Mutating a nanobody at its interface with a thioredoxin family protein

The starting design was a 121-residue nanobody modelled against a thioredoxin family protein, lying across a helix and a neighbouring strand.

Target sequence: MDIKILGTGCCNCLRLEVLVLEVLDELRVRGATVEKVADERTMSYFLVGDSPPGLVINGELVSAGRVPSKSEISRWITKVMGEIEHE

Starting nanobody: QVQLVESGGGLVQAGGSLRLSCAASGYTSSIAVIGWFRQAPGKEREGVAAMNRSGTITLYADSVKGRFTISRDKGKNTVYLQMDSLKPEDTATYYCAAFSRRSDYNFSVQWGQGTQVTVSS

Computed backbone of the complex, before any changes:
Amino acid sequence: MDIKILGTGCCNCLRLEVLVLEVLDELRVRGATVEKVADERTMSYFLVGDSPPGLVINGELVSAGRVPSKSEISRWITKVMGEIEHE
Amino acid sequence: QVQLVESGGGLVQAGGSLRLSCAASGYTSSIAVIGWFRQAPGKEREGVAAMNRSGTITLYADSVKGRFTISRDKGKNTVYLQMDSLKPEDTATYYCAAFSRRSDYNFSVQWGQGTQVTVSS
């Protein structure tokens, strides 16, 4: 599982980082990679340059321009965990 | 209710190494995430590295990947930042921060007092 947090280090970007780390711990996720990305080209590629933070899970942008709820993040991560276990 | 004390800062030449320590005390069971931040004069504070409670997931700023490693002692409330291949641009005051769930909406943040790291060219 690959998770990218797209942002410039703003307060909302930090809040998203903490939420992701907390959810991964609560779901007992192992083998996830979490990466902070502030590179302008990557942010423009995902169309997040105007609206940080962005959340990318396994290459898919699931949220931009807001901090998702803990429930939303938990749901997205749980869905990916189910797909990995079946493959 | 959580107290954080940083140590290990100092003056080091470029290419050198330092290991920062962050000793946590108080209600440490409430900590969800702990991490390292830094602030250079005239710049905004930036996140450097963070670790979840179990220590299974770490996160790094792109500028320090491959050079810095966050870790913790088992059975102790001490978190470390191993800083290798130091560059002059790593010069900053380094802060430890603990994030505890305050409510359904918020984390509370506790900061240490900071430790100075100076990397000479």

Numbering runs sequentially along each chain and follows no antibody scheme. Every structure and every gain, loss or tie described here was computed, not measured.

The nanobody's CDR1 and CDR3 loops covered a hydrophobic patch on the target helix, made of Leu14, Val18, Leu19 and Leu21, and its Arg101 formed a salt bridge with target Glu22. CDR2 reached from target Asp25 on the helix to Val34 and Lys36 on the strand.

The first candidate combined T58N in CDR2 with F99K in CDR3. Thr58 had grazed target Val34, while Phe99 had rested on target Leu14 and Val18. Predicted affinity decreased sharply, and no reliable pose emerged. Putting a charge on a hydrophobic patch was a plausible cause, though neither mutation was tested alone.

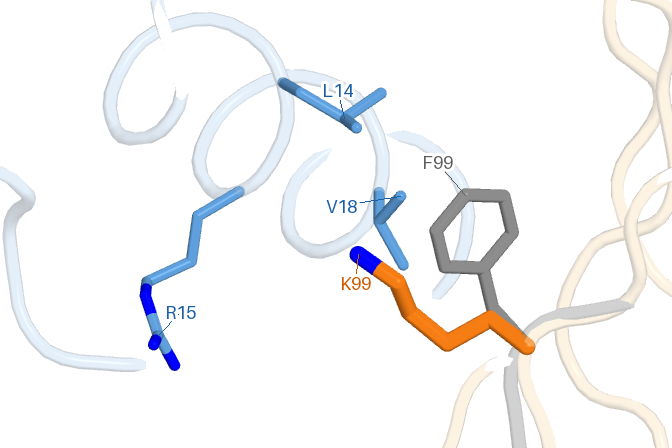
F99K is overlaid on the earlier pose near target Leu14, Arg15 and Val18, with the old side chain gray, the new one orange and target residues blue. Each close-up shows one of several predicted models, with close polar atoms joined by dashes; only those that persist from model to model count as bonds in the text.

Next came A50F and N52R in CDR2, where Ala50 had brushed target Leu21 and Asn52 had lain against Leu21 and Asp25. The pair was predicted to weaken binding greatly. The nanobody could not be placed with confidence, perhaps because two much larger side chains crowded the helix.

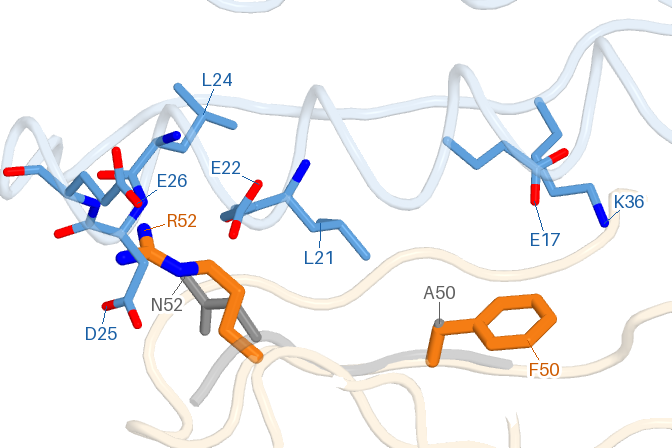
N52R and A50F are superimposed on the earlier pose beside target Glu17, Leu21 and Asp25.

S54D and L59P altered a CDR2 serine that hydrogen-bonded to target Asp25 and a leucine that contacted target Glu17, Val34 and Lys36. The modelled interface deteriorated. Asp54 kept the backbone hydrogen bond but set its negative charge beside Asp25, and Pro59 touched target Leu21 and Val34 only. Either repulsion or the altered packing could have been responsible.

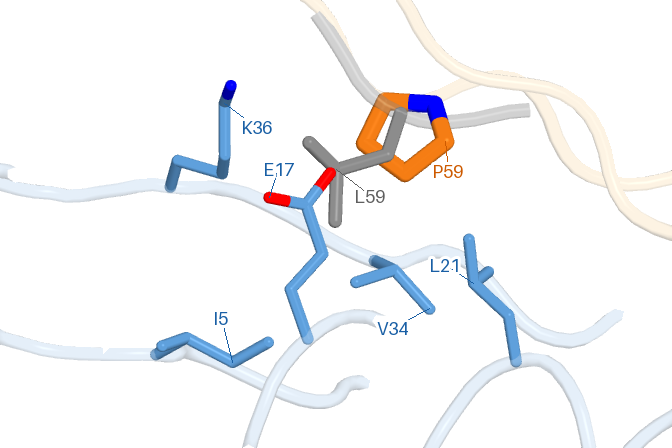
L59P is shown with target Glu17, Leu21, Val34 and Lys36.

V33M was then paired with A50F. Val33 in CDR1 had sat against target Val18 and Leu21, with Ala50 just reaching Leu21. Predicted affinity stayed about the same. Met33 extended its contacts to target Glu17, but Phe50 only skimmed Glu17 and Lys36, so the ring apparently found little to grip.

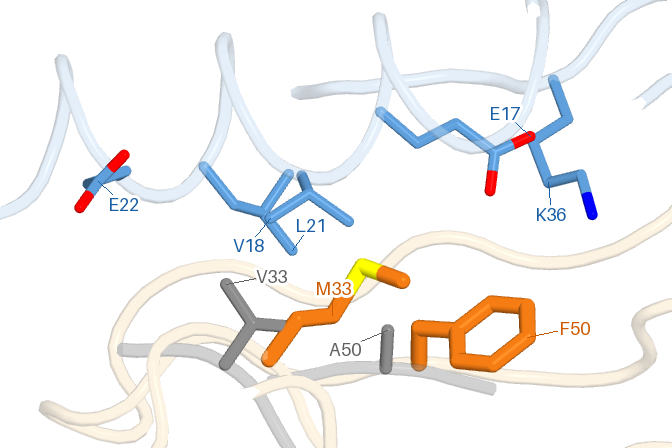
V33M and A50F appear with target Glu17, Val18, Leu21 and Lys36.

Another candidate joined A50F to T56S, changing CDR2 residues that lightly touched target Leu21 and Val29, respectively. It was expected neither to help nor to hurt. Phe50 now met target Leu14 and nanobody Asn52 bonded to the Leu21 backbone, but framework Lys65 lost its salt bridge to target Glu35. The gains and losses may have cancelled.

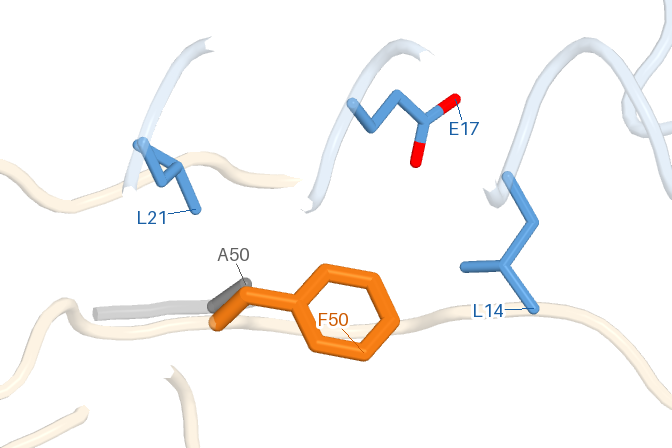
A50F is drawn beside target Leu14, Glu17 and Leu21.

A32V and V33M enlarged neighbouring CDR1 residues, the first lying against target Glu22 and the second against Val18 and Leu21. The modelled interaction got stronger, and this candidate became the baseline. Both residues kept their partners, and nanobody Leu59 gained contact with target Leu21. Fuller hydrophobic packing was a likely reason, although the earlier neutral result with V33M cautioned against crediting methionine alone.

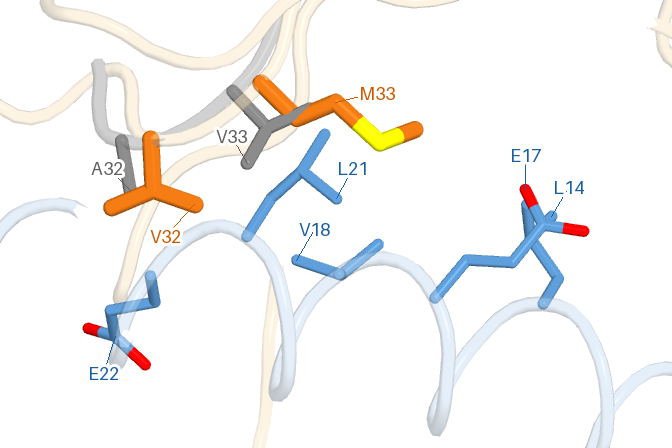
A32V and V33M are shown with target Val18, Leu21 and Glu22.

On that baseline, T58F and R101K replaced the threonine grazing target Val34 and the CDR3 arginine paired with target Glu22. Predicted affinity decreased. Lys101 preserved the salt bridge and, like arginine, lay near the positive target Lys70, while Phe58 remained marginal. New backbone bonds formed to target Lys36, but nanobody Ile57 and Phe107 lost contact with target Val34 and Glu22, respectively. These mixed changes did not clearly explain the result.

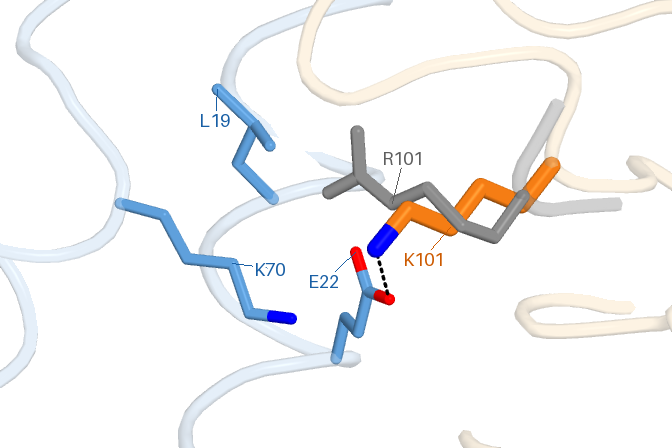
R101K is pictured with target Leu19, Glu22 and Lys70.

T56K and T58F changed two CDR2 threonines with only faint contacts, the first to target Asp25 and Val29, the second to Val34. They were expected to hurt badly. No dependable pose was found, leaving no contacts from which to infer a cause.

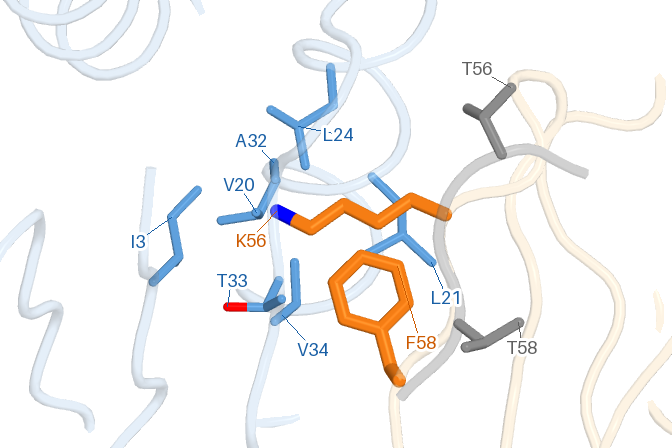
T56K and T58F are laid onto the earlier pose near target Leu24, Ala32, Thr33 and Val34.

I57A and T58F came next. Ile57 in CDR2 had nestled among target Leu21, Leu24, Ala32 and Val34, while Thr58 hardly reached Val34. Predicted affinity increased greatly, and both mutations joined A32V and V33M in the baseline.

Ala57 still touched target Leu24 and Ala32, and the Phe58 backbone now hydrogen-bonded to the backbone of target Ala32 and Val34. Nanobody Thr56 also engaged target Val29, Arg30 and Gly31, although Phe37 and Phe107 lost contact with target Leu14 and Glu22. The smaller residue at 57 probably let CDR2 approach closely enough to pair with the strand, as neighbouring strands do in a sheet. That would explain why Phe58 had not made these bonds beside isoleucine, but I57A was never tested alone.

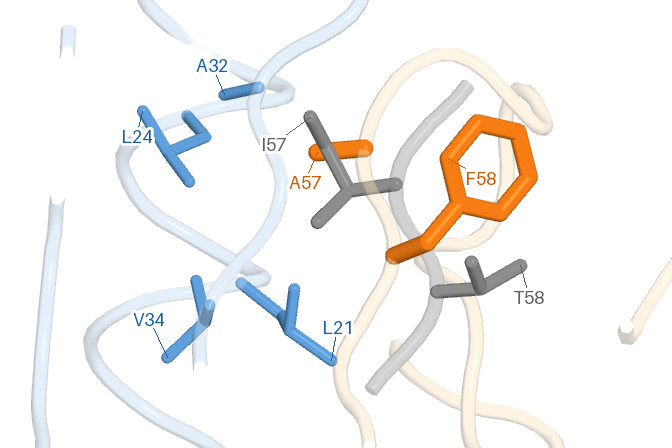
I57A and T58F are shown among target Leu21, Leu24, Ala32 and Val34.

F58S and D104G removed the ring from the strand-pairing residue and the side chain from a CDR3 aspartate that brushed target Leu19. The modelled interaction got weaker. Ser58 kept its backbone bond to target Val34 but lost the one to Ala32, and Gly104 made no lasting contact. Nanobody Tyr105 also lost its bond to target Arg15. Both smaller residues may have loosened their loops.

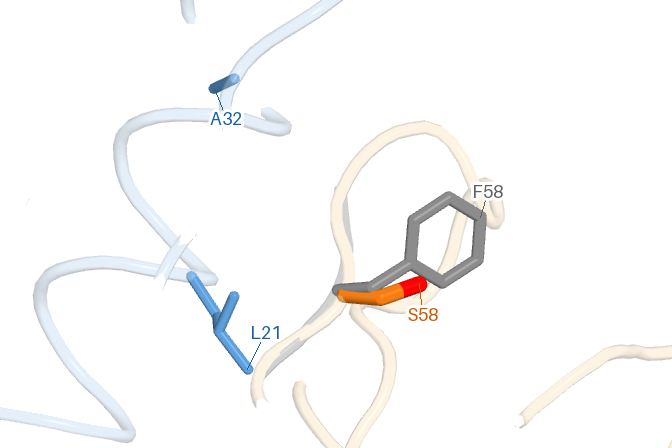
F58S is drawn with target Leu21 and Ala32.

N52S and F107Y altered the CDR2 asparagine against target Leu21 and Asp25 and the CDR3 ring now covering target Leu14, Arg15 and Val18. Predicted binding was essentially unchanged, so the baseline stood. Tyr107 kept the same partners, suggesting room for a hydroxyl. Ser52 gained a hydrogen bond to Asp25, possibly offset by bonds lost from nanobody Arg53 and Thr56.

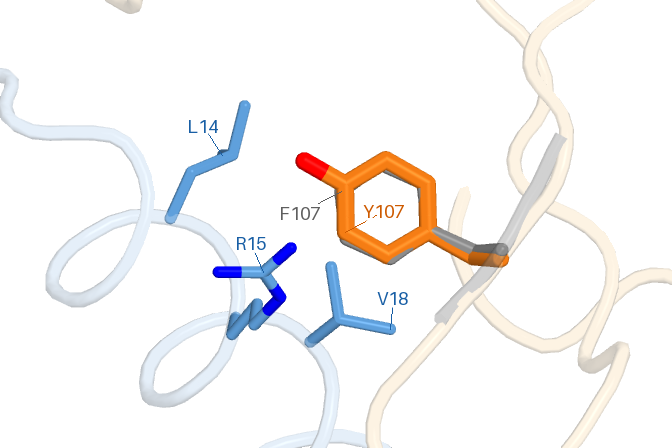
F107Y appears beside target Leu14, Arg15 and Val18.

R53E was tried with Y105F. The backbone of Arg53 in CDR2 had bonded to target Asp25, while Tyr105 in CDR3 had a backbone bond with target Arg15 and leaned on Leu19, Val67 and Ser69. This pair was predicted to weaken binding. Glu53 retained its bond but brought a like charge near Asp25, and Phe105 was left just grazing Arg15. Repulsion and the loss of tyrosine's contacts were both plausible causes.

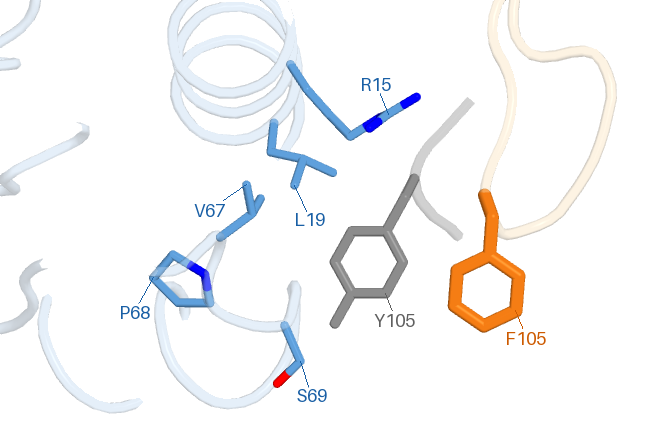
Y105F is shown with target Arg15, Leu19, Val67 and Ser69.

F58M and D104H replaced the phenylalanine paired with target Ala32 and Val34 and the aspartate near target Leu19. Predicted affinity fell. Met58 lacked the backbone bonds, and His104 found no stable partner. A flexible side chain at 58 may have supported the strand geometry less well than a ring.

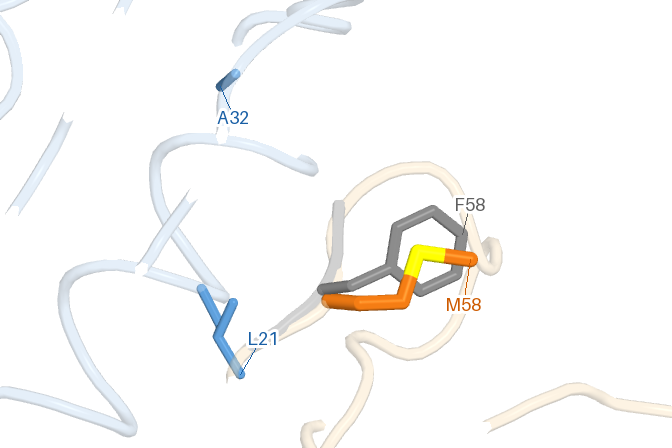
F58M is pictured near target Leu21 and Ala32.

L59V and R101G shortened the leucine spanning target Glu17, Leu21, Val34 and Lys36 and removed the arginine bridging to target Glu22. The modelled interface deteriorated severely. Val59 kept all of leucine's partners, whereas Gly101 no longer held the target, and contacts with target Ala32 and Thr33 disappeared too. The missing salt bridge was the most visible suspect, although valine may also have disturbed the fit along the strand.

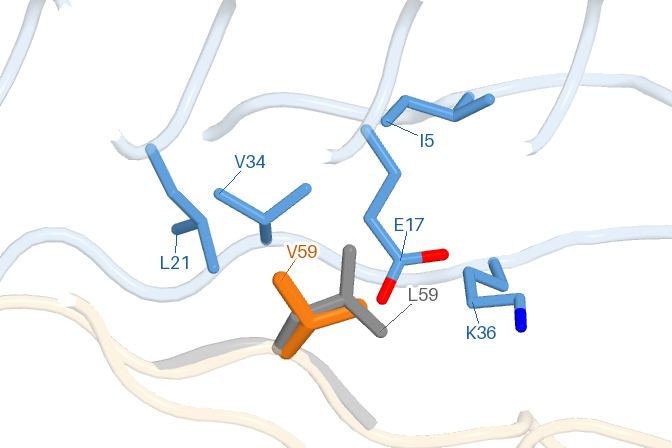
L59V is drawn among target Glu17, Leu21, Val34 and Lys36.

F58Y and F99H exchanged two phenylalanines for more polar rings, one paired with target Ala32 and Val34 and the other resting on target Leu14 and Val18. The combination was expected to hurt. Both positions kept their contacts, though framework Gly47 lost a bond to target Lys36. Histidine may have suited the hydrophobic patch less well, but the contacts did not settle the cause.

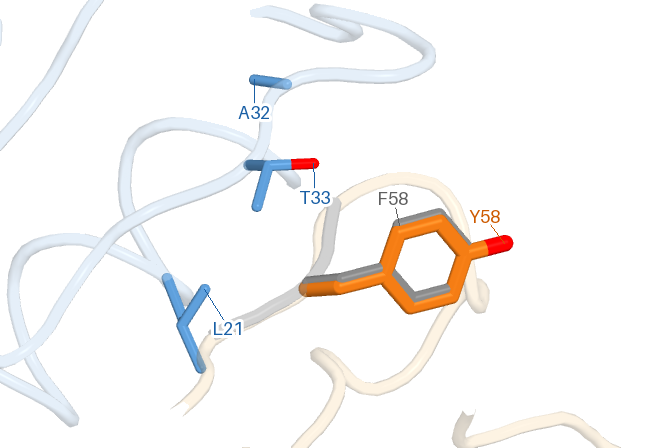
F58Y appears with target Leu21, Ala32 and Thr33.

A57T and F58T put threonines in place of the alanine touching target Leu24 and Ala32 and the phenylalanine bonded to the target strand. The modelled interaction weakened. Thr57 contacted target Leu24 and Val34, Thr58 lost the backbone pairing, and nanobody Thr56 let go of target Val29 through Gly31. This fitted the idea that a small residue followed by an aromatic one favored close approach.

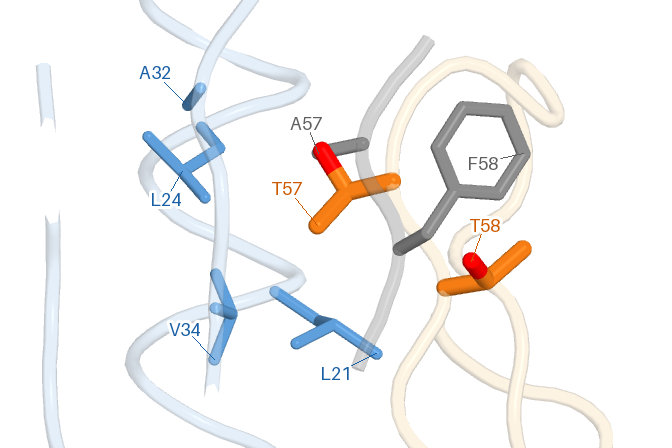
A57T and F58T are shown beside target Leu21, Leu24, Ala32 and Val34.

S54V and F58M changed the serine hydrogen-bonded to target Asp25 and the phenylalanine paired with target Ala32 and Val34. A large decrease in predicted affinity followed. Val54 touched Asp25 without bonding, nanobody Arg53 lost its bond there too, and Met58 again failed to pair with the strand. Disrupting two CDR2 anchors together probably accounted for the size of the drop.

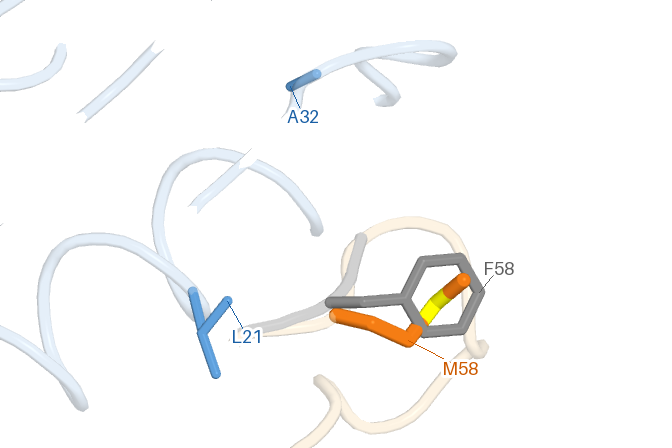
F58M is shown alongside target Leu21 and Ala32.

The best design overall carried A32V, V33M, I57A and T58F. It was predicted to bind far more strongly than the starting nanobody, with moderate confidence in the modelled interface.

Final nanobody: QVQLVESGGGLVQAGGSLRLSCAASGYTSSIVMIGWFRQAPGKEREGVAAMNRSGTAFLYADSVKGRFTISRDKGKNTVYLQMDSLKPEDTATYYCAAFSRRSDYNFSVQWGQGTQVTVSS

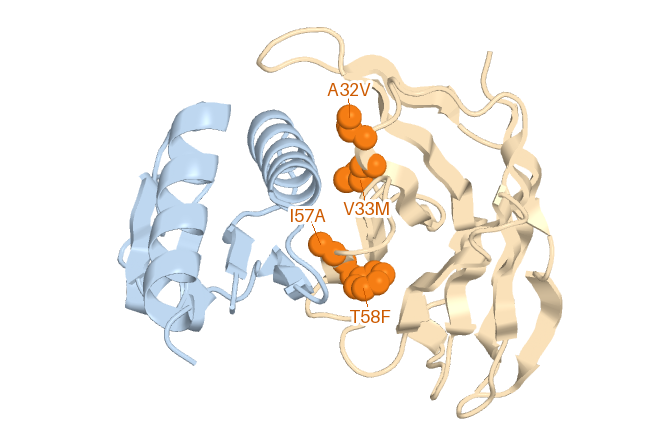
The whole final complex is shown with the target pale blue, the nanobody pale orange and the side chains that differ from the start as orange spheres.

Against this target, the predictions favored a binder that paired its CDR2 backbone with the strand from target Ala32 to Lys36 while covering the adjacent helix. Pairing was best with a small alanine at binder position 57 and phenylalanine at 58, flanked by Thr56 and Leu59. On the helix, they favored the binder's hydrophobic Val32, Met33 and Phe99, with phenylalanine or tyrosine at 107. Polar anchors completed the interface: binder Ser54 to target Asp25, Arg101 to target Glu22, and Tyr105 to target Arg15.

Because mutations came in pairs, the warnings remained inferences. The predictions argued against acidic residues at binder positions 53 and 54, charged or polar residues at 99, non-aromatic replacements for Phe58, and giving up the hydroxyls at 54 and 105 or the arginine at 101.